Interviewer: What is the target?

Designer: An ArnR1-like winged helix-turn-helix domain-containing protein from Nitrososphaerota. The sequence may be just one domain of it.

Interviewer: The target reads: MSEESIGDKFLRKLYEKTVKNGIESIDRDEIGNEIGMINMQMDNLIDELTSDGYIKKKGRTKIYLTDNGRKRAEF

The starting antibody Fv reads: VH: QVQLKQSDAELVKPGASVKISCKASGYTFTSYLLHWVKQKPEQGLDWIGYIDPSKGTTKYNEKFKDKVTLTADKSSSTASMHLNSLTSEDSAVYFCKRLDTGTDYWGQGTTLTVSS VL: DILMTQSHKFMSTSVGDRVSITCKASQDIRNWLAWYQQKPGRSPKVLIYSASSRATGVPDRFTGSGSGTDFTLTISNVQSEDLTDYFCQQTYGDTVTFGVGTKLELK

Predicted complex (target, then binder):
């Protein structure tokens, strides 16, 4: 059995705070702080997930899931 | 229940190397950074670095990068800190901690004494 | 590295008083600030995370405030068990740094 990575945990938390609550986007700091990330680590992860097509940025600090990101977060 | 169980106190001679371990239980080991912190008597806390257990990647405080090597073994949920070329300046209590702002988990600390 | 400055190494107070401990960051760290309590011979314990969020099980007499560069931990109705050490910590940068600490002691 594979163990959940911090990236998988980040996507799942984003799904909980947005899709499950009917909210389009959320401030990234609300996720990173809650799951114990360092801000710079979170910024690097967000760039990676954006490049891979799982999230998109909105404004200065907000993010949201793409359709592919939603599917990955559900599993 | 989350636990970080550290190895026992060490008494070593200058010039030696030592490995301090931190066994995690009660949570998904690969989902959190594991940090290491040094505390000397009457001094504040010095952050040593972290390891991401899922990727094995590390980040070090520059003052420790030539002193310390961090590793993690996913199969045993155990992180380890290797300190080389020990001097009396390395005598301290060393903590592992899970950086989790919602719930605080620290190991019990491992006292390292470097004595001639 | 981001320098965290606690301007008072020692502060004197009395049981029942209200005391404020300050911490200043050398750059904007938004809300990536935590407050820790440490009793002699013990591991540190988080009190406040995200600058103002109280950690699980922490009494509501502990309050965190501030953002950006200036942060405050306020202890209302100080209890005898509160007379110990307090550290701020930033996790904004690529590294983690701590303040040198403030020791709260009986006046």
């Amino acid at each position: 059995m594979s163990e959940e990575s911090i990236g998988d945990k980040f996507l799942r938390k984003l799904y909980e705070k947005t899709v499950k609550n009917g909210i389009e986007s959320i401030d990234r700091d609300e996720i990173g702080n809650e799951i114990g990330m360092i801000n710079m680590q979170m910024d690097n992860l967000i760039d990676e997930l954006t490049s891979d097509g799982y999230i998109k940025k909105k404004g200065r600090t907000k993010i949201y899931l793409t359709d592919n990101g939603r599917k990955r977060a559900e599993f | 229940q989350v636990q970080l169980k550290q190895s026992d106190a060490e008494l070593v001679k200058p010039g030696a190397s030592v490995k301090i371990s931190c066994k995690a239980s009660g949570y998904t080991f690969t989902s959190y950074l594991l940090h290491w912190v040094k505390q000397k008597p009457e001094q504040g806390l010095d952050w040593i670095g972290y390891i991401d257990p899922s990727k094995g990647t590390t980040k070090y405080n520059e003052k420790f990068k030539d002193k310390v090597t961090l590793t993690a073994d996913k199969s045993s949920s155990t992180a380890s800190m290797h300190l080389n070329s020990l001097t009396s300046e390395d005598s301290a209590v060393y903590f592992c901690k899970r950086l989790d702002t919602g719930t605080d988990y620290w190991g019990q600390g491992t006292t390292l004494t470097v004595s001639s | 590295d981001i320098l965290m400055t606690q301007s008072h190494k020692f502060m004197s107070t009395s049981v029942g008083d209200r005391v404020s401990i300050t911490c200043k960051a050398s750059q904007d760290i938004r809300n990536w600030l935590a407050w820790y309590q440490q009793k002699p011979g013990r591991s540190p314990k988080v009190l406040i995370y995200s600058a103002s969020s109280r950690a699980t099980g922490v009494p509501d007499r502990f309050t965190g405030s501030g953002s950006g560069t200036d942060f405050t931990l306020t202890i209302s109705n100080v209890q005898s068990e509160d007379l110990t050490d307090y550290f701020c910590q930033q996790t904004y940068g690529d590294t983690v740094t701590f303040g040198v600490g403030t020791k709260l002691e009986l006046k």

Where is the site?

Designer: It spans the target's N-terminal stretch from E3 to K13, a helix carrying D29 and N33, the G36 to I38 loop, and the following helix from N39 to E48. Numbering is sequential along each chain, and antibody residues carry VH or VL, while bare ones are the target's. All structures and binding effects here are computed predictions, with no experimental measurement behind them.

Interviewer: Each step is compared with the incumbent, the best design so far. What does VL W32F do in CDR-L1?

Designer: Predicted affinity decreases. The tryptophan hydrogen-bonds to D29 and lies against D29, G32, N33, I38, N39 and M42. Phenylalanine has a smaller ring and no NH donor, and it loses the bond along with G32 and I38, which probably explains the cost.

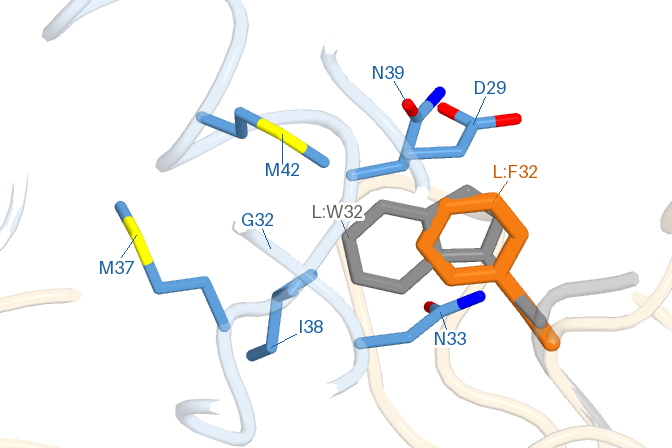
VL W32F near target D29, N33, I38 and M42, with the old side chain gray, the new one orange and target residues blue. Throughout, dashed lines are the polar contacts of just the one model drawn; a bond that most other predictions lack is treated as absent in the text.

Interviewer: And VH F29P, in CDR-H1?

Designer: Predicted binding is about the same. Neither residue keeps a steady hold on the target. VH L33 picks up contact with I6, without evident benefit, so the starting design remains the incumbent.

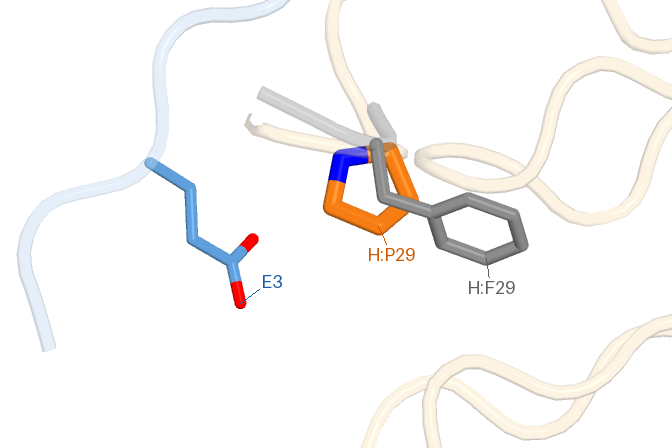
VH F29P, shown with target E3.

Interviewer: What about VL V96M in CDR-L3?

Designer: It comes out behind in the prediction. Valine rests against I38, whereas methionine finds no stable contact, and the hydrogen bond from VL S50 to N33 also goes. A short, branched side chain seems to fit this spot better than a long, flexible one.

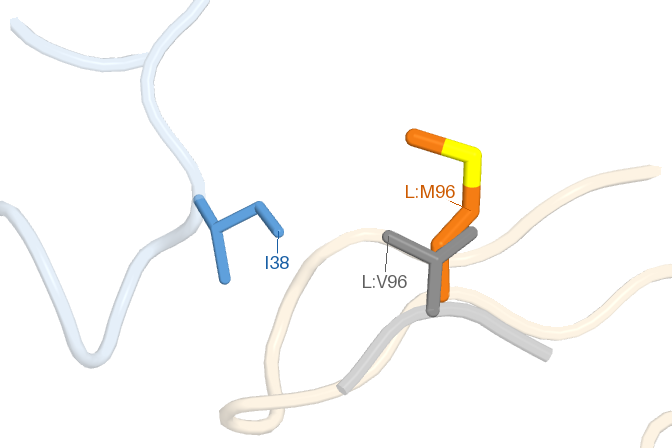
VL V96M beside target I38.

Interviewer: How does VH D52R fare in CDR-H2?

Designer: It is expected to reduce affinity sharply. The aspartate only grazes I6 and Q41, while arginine presses against I6. That extra contact doesn't explain the drop, though a bulky, charged group may be hard to accommodate beside a hydrophobic side chain.

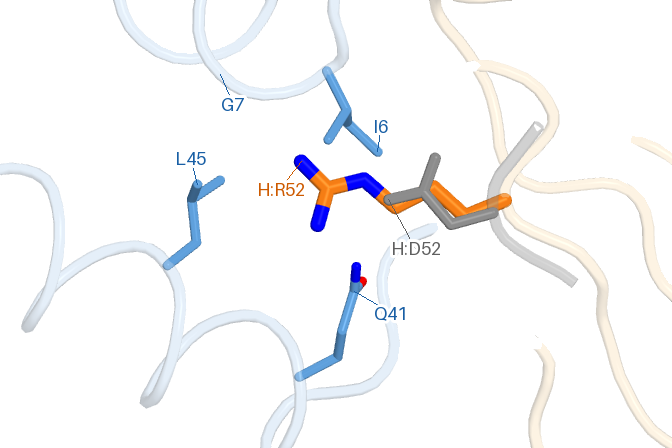
VH D52R with target I6, G7, Q41 and L45.

Interviewer: What happens with VH L99P in CDR-H3?

Designer: Predicted affinity hardly moves. Proline sits against G36 as leucine does, perhaps all that either aliphatic residue offers here. Elsewhere, VH L33 reaches I6 and VL S50 loses its bond to N33. The leucine stays.

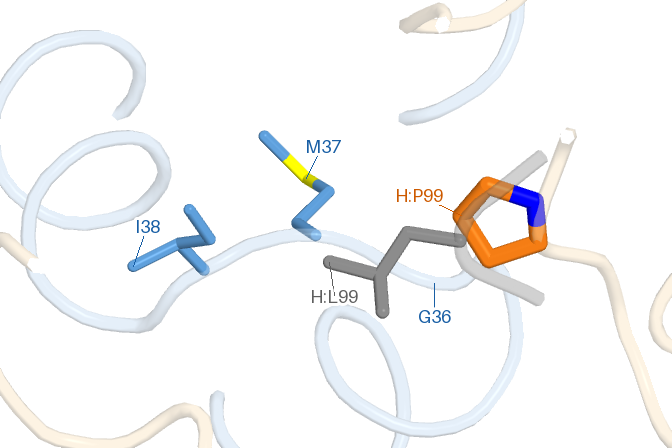
VH L99P by target G36, M37 and I38.

Interviewer: And VL S50H, in CDR-L2?

Designer: It comes out level in the prediction and isn't kept. Histidine preserves serine's hydrogen bond to N33 and also leans on that residue. Other changes may offset each other: VH L33 gains I6, for instance, while VH H35 and VL V96 lose I38.

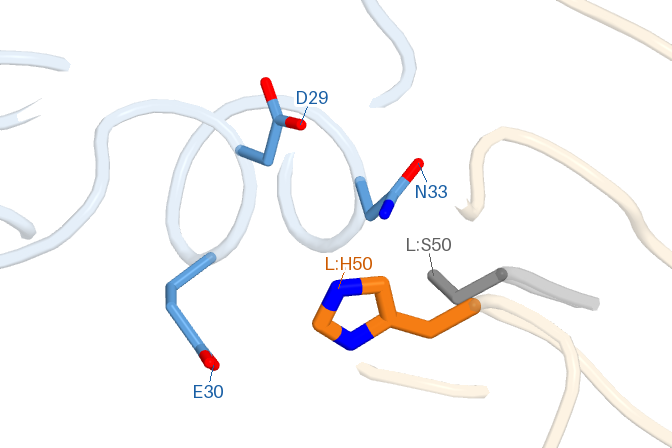
VL S50H near target D29, E30 and N33.

Interviewer: What does VH G102K do in CDR-H3?

Designer: Predicted binding is essentially unchanged. Neither glycine nor lysine engages the target steadily, so the added charge apparently has no partner. The incumbent stands.

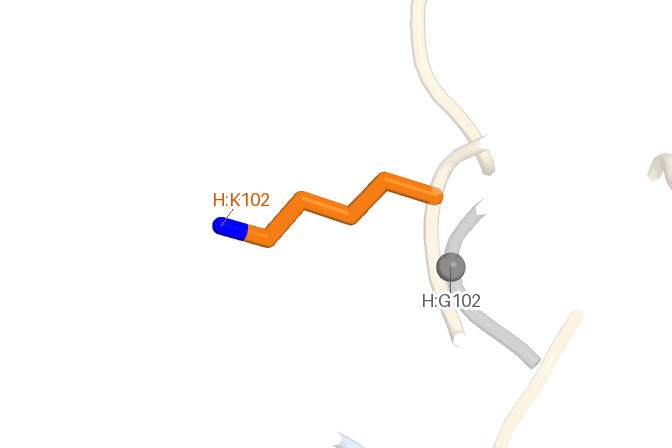
VH G102K, with no target residue close enough to draw.

Interviewer: How about VL N31S in CDR-L1?

Designer: It is expected to be a comparable binder, and is left aside. Asparagine hydrogen-bonds to N33, which the shorter serine only brushes, and VH H35 slips off I38. Neither contact looks essential.

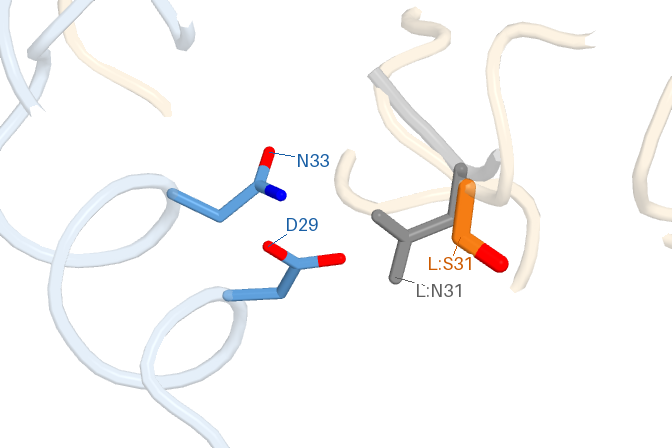
VL N31S with target D29 and N33.

Interviewer: What comes of VH L99F in CDR-H3?

Designer: Predicted affinity increases, and this becomes the incumbent. Leucine lies against G36 alone, while phenylalanine covers both G36 and E34. Glycine leaves its backbone exposed, a plausible resting place for a flat ring. VH L33 also meets I6, but earlier steps show that contact without any gain.

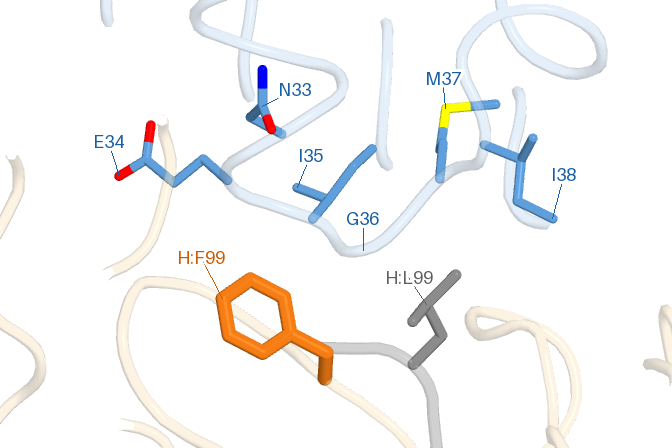
VH L99F alongside target residues N33 to I38.

Interviewer: With that in place, what about VL S50E in CDR-L2?

Designer: Predicted binding is much weaker. Serine in the current incumbent and glutamate both sit against N33, so the contacts don't account for it. Since the bulkier histidine is tolerated earlier, charge is the likelier cause: acidic D29 and E30 are nearby.

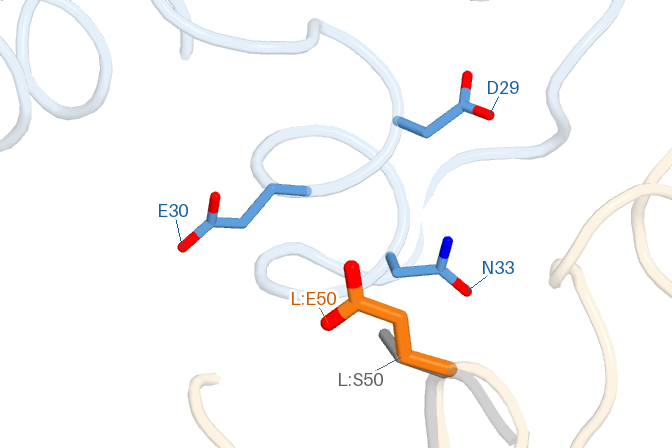
VL S50E near target D29, E30 and N33.

Interviewer: And VL W32L, in CDR-L1?

Designer: It falls far behind in the prediction. Tryptophan provides the D29 hydrogen bond and a broad packing surface. With leucine, the complex can't be modelled reliably, so its contacts are unknown. Together with the phenylalanine result, this suggests the site needs the full indole.

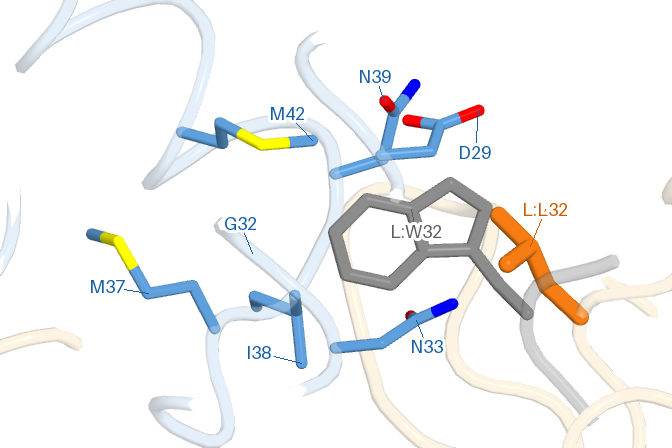
VL W32L with target D29, G32, N33, I38, N39 and M42.

Interviewer: What does VH F99Y do in CDR-H3?

Designer: Predicted affinity holds steady, and phenylalanine stays. Tyrosine keeps G36 but drops E34. That suggests the advantage over leucine comes from having an aromatic ring here, more than from the E34 contact itself.

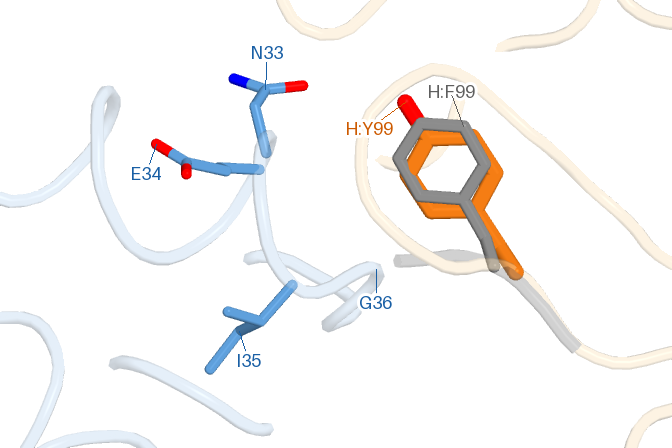
VH F99Y beside target N33, E34, I35 and G36.

Interviewer: How does VH S54R fare in CDR-H2?

Designer: It is expected to be a far weaker binder. Serine and arginine both touch S5, but VH K55 loses its salt bridge to E48, and VH T28 its contact with E4. A large cation next to that lysine may disturb how the loop sits.

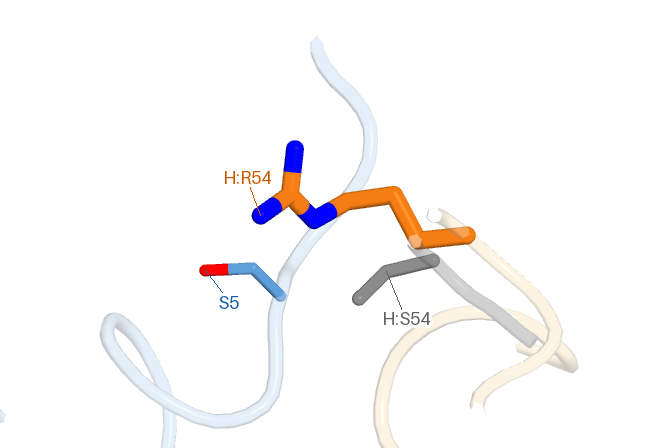
VH S54R next to target S5.

Interviewer: What about VH T101D in CDR-H3?

Designer: It is expected to enhance affinity, and is carried forward. Threonine hydrogen-bonds to K13 and packs against E34. Aspartate forms a salt bridge with K13 and keeps the backbone hydrogen bond to E34, though it brings a like charge near that glutamate. Meanwhile VH Y50 gains Q41 and VH T28 loses E4. These contacts alone don't single out a cause.

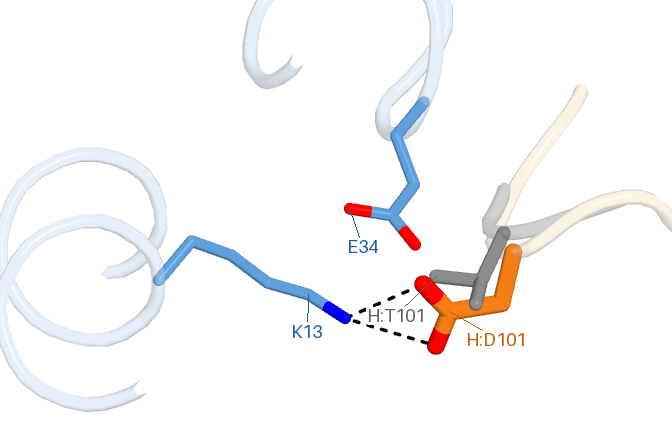
VH T101D with target K13 and E34.

Interviewer: And VH Y32S, in CDR-H1?

Designer: It comes out ahead in the prediction, giving a new incumbent. Tyrosine both packs against K9 and hydrogen-bonds to it, while serine keeps just the bond. Neighbouring VH S31 trades hydrogen bonds to E4 for side-chain and backbone bonds to K9, while packing against E4. Removing the ring may let the loop settle around the lysine.

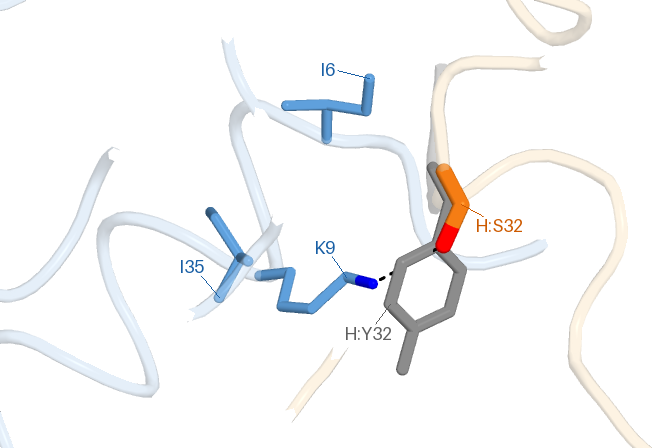
VH Y32S near target I6, K9 and I35.

Interviewer: What happens with VH D101N in CDR-H3?

Designer: Predicted binding is similar, so aspartate remains. Asparagine keeps the backbone bond to E34 but loses both the K13 salt bridge and the like-charge encounter with E34, which may cancel. VH S31 also drops a bond to K9. So the gain over threonine probably isn't down to charge alone, and the shape aspartate and asparagine share may matter.

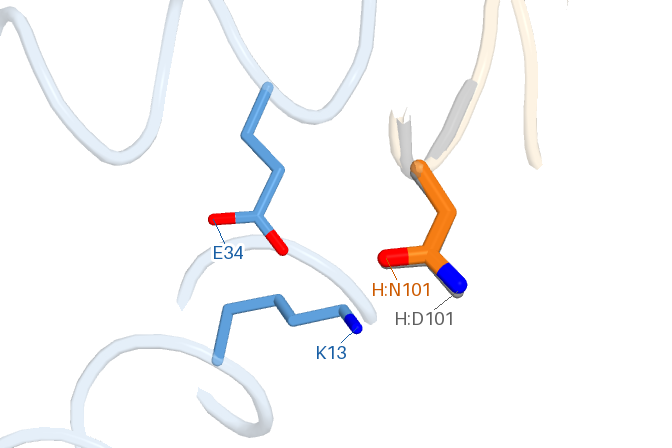
VH D101N with target K13 and E34.

Interviewer: How about VH T30N in CDR-H1?

Designer: There is no clear change in predicted affinity, and threonine stays. Both residues rest against E3, but asparagine lacks the hydrogen bond to the E4 backbone. That bond, near the target's terminus, seems to contribute little.

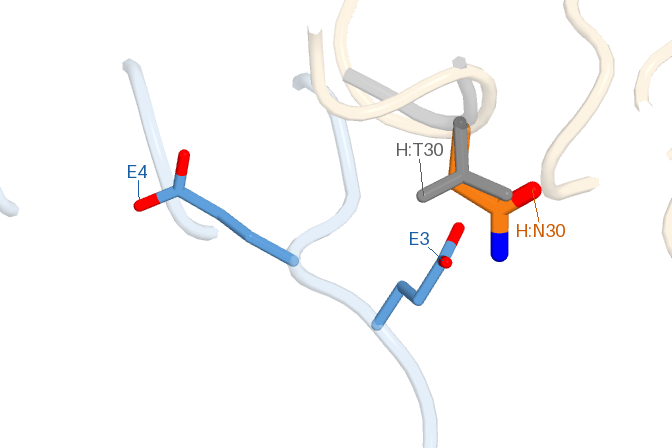
VH T30N by target E3 and E4.

Interviewer: What does VH D100N do in CDR-H3?

Designer: It ties with the incumbent in the prediction and isn't adopted. Aspartate packs against K9 and forms a salt bridge with it, whereas asparagine offers a hydrogen bond. VH S31 swaps a bond to K9 for packing, and VL Y49 leaves N33. A neutral polar partner appears to serve this lysine about as well.

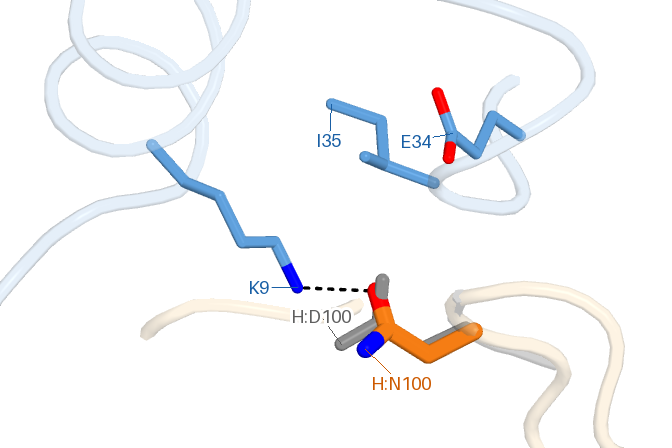
VH D100N near target K9, E34 and I35.

Interviewer: Which design is best overall?

Designer: The one combining VH L99F, VH T101D and VH Y32S. It is expected to be a much stronger binder than the start, and its interface is modelled with confidence.

Its sequence is: VH: QVQLKQSDAELVKPGASVKISCKASGYTFTSSLLHWVKQKPEQGLDWIGYIDPSKGTTKYNEKFKDKVTLTADKSSSTASMHLNSLTSEDSAVYFCKRFDDGTDYWGQGTTLTVSS VL: DILMTQSHKFMSTSVGDRVSITCKASQDIRNWLAWYQQKPGRSPKVLIYSASSRATGVPDRFTGSGSGTDFTLTISNVQSEDLTDYFCQQTYGDTVTFGVGTKLELK

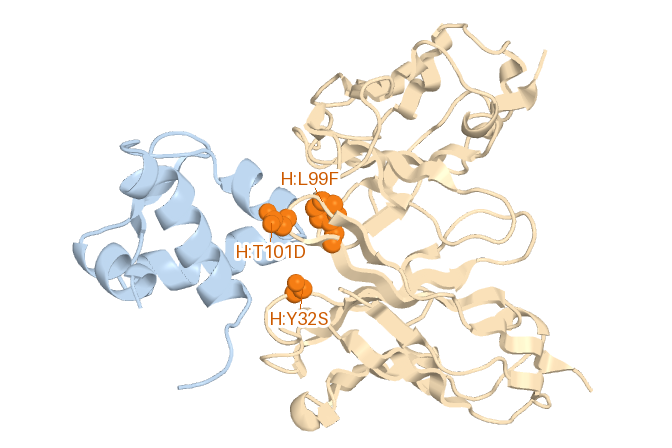
The whole final complex, with the target pale blue, the binder pale orange and side chains that differ from the start as orange spheres.

Interviewer: So what does this target want from a binder?

Designer: The predictions favor tryptophan at VL 32, bonding to D29 and covering the surface from G32 to M42, and a compact valine at VL 96 against I38. VL T91 and VL Y92 add backbone bonds to N39, though no substitution probes them. They favor an aromatic ring at VH 99 over G36, a small serine at VH 32 beside K9, and aspartate or asparagine at VH 100 and VH 101, near K9 and K13. Formal charge seems optional at either of those two, taken singly.

They argue against shrinking VL W32, lengthening VL V96 to methionine, placing glutamate at VL 50 near the target's acidic residues, and putting arginine at VH 52 or VH 54, where the existing short side chains are preferred and VH K55 can pair with E48.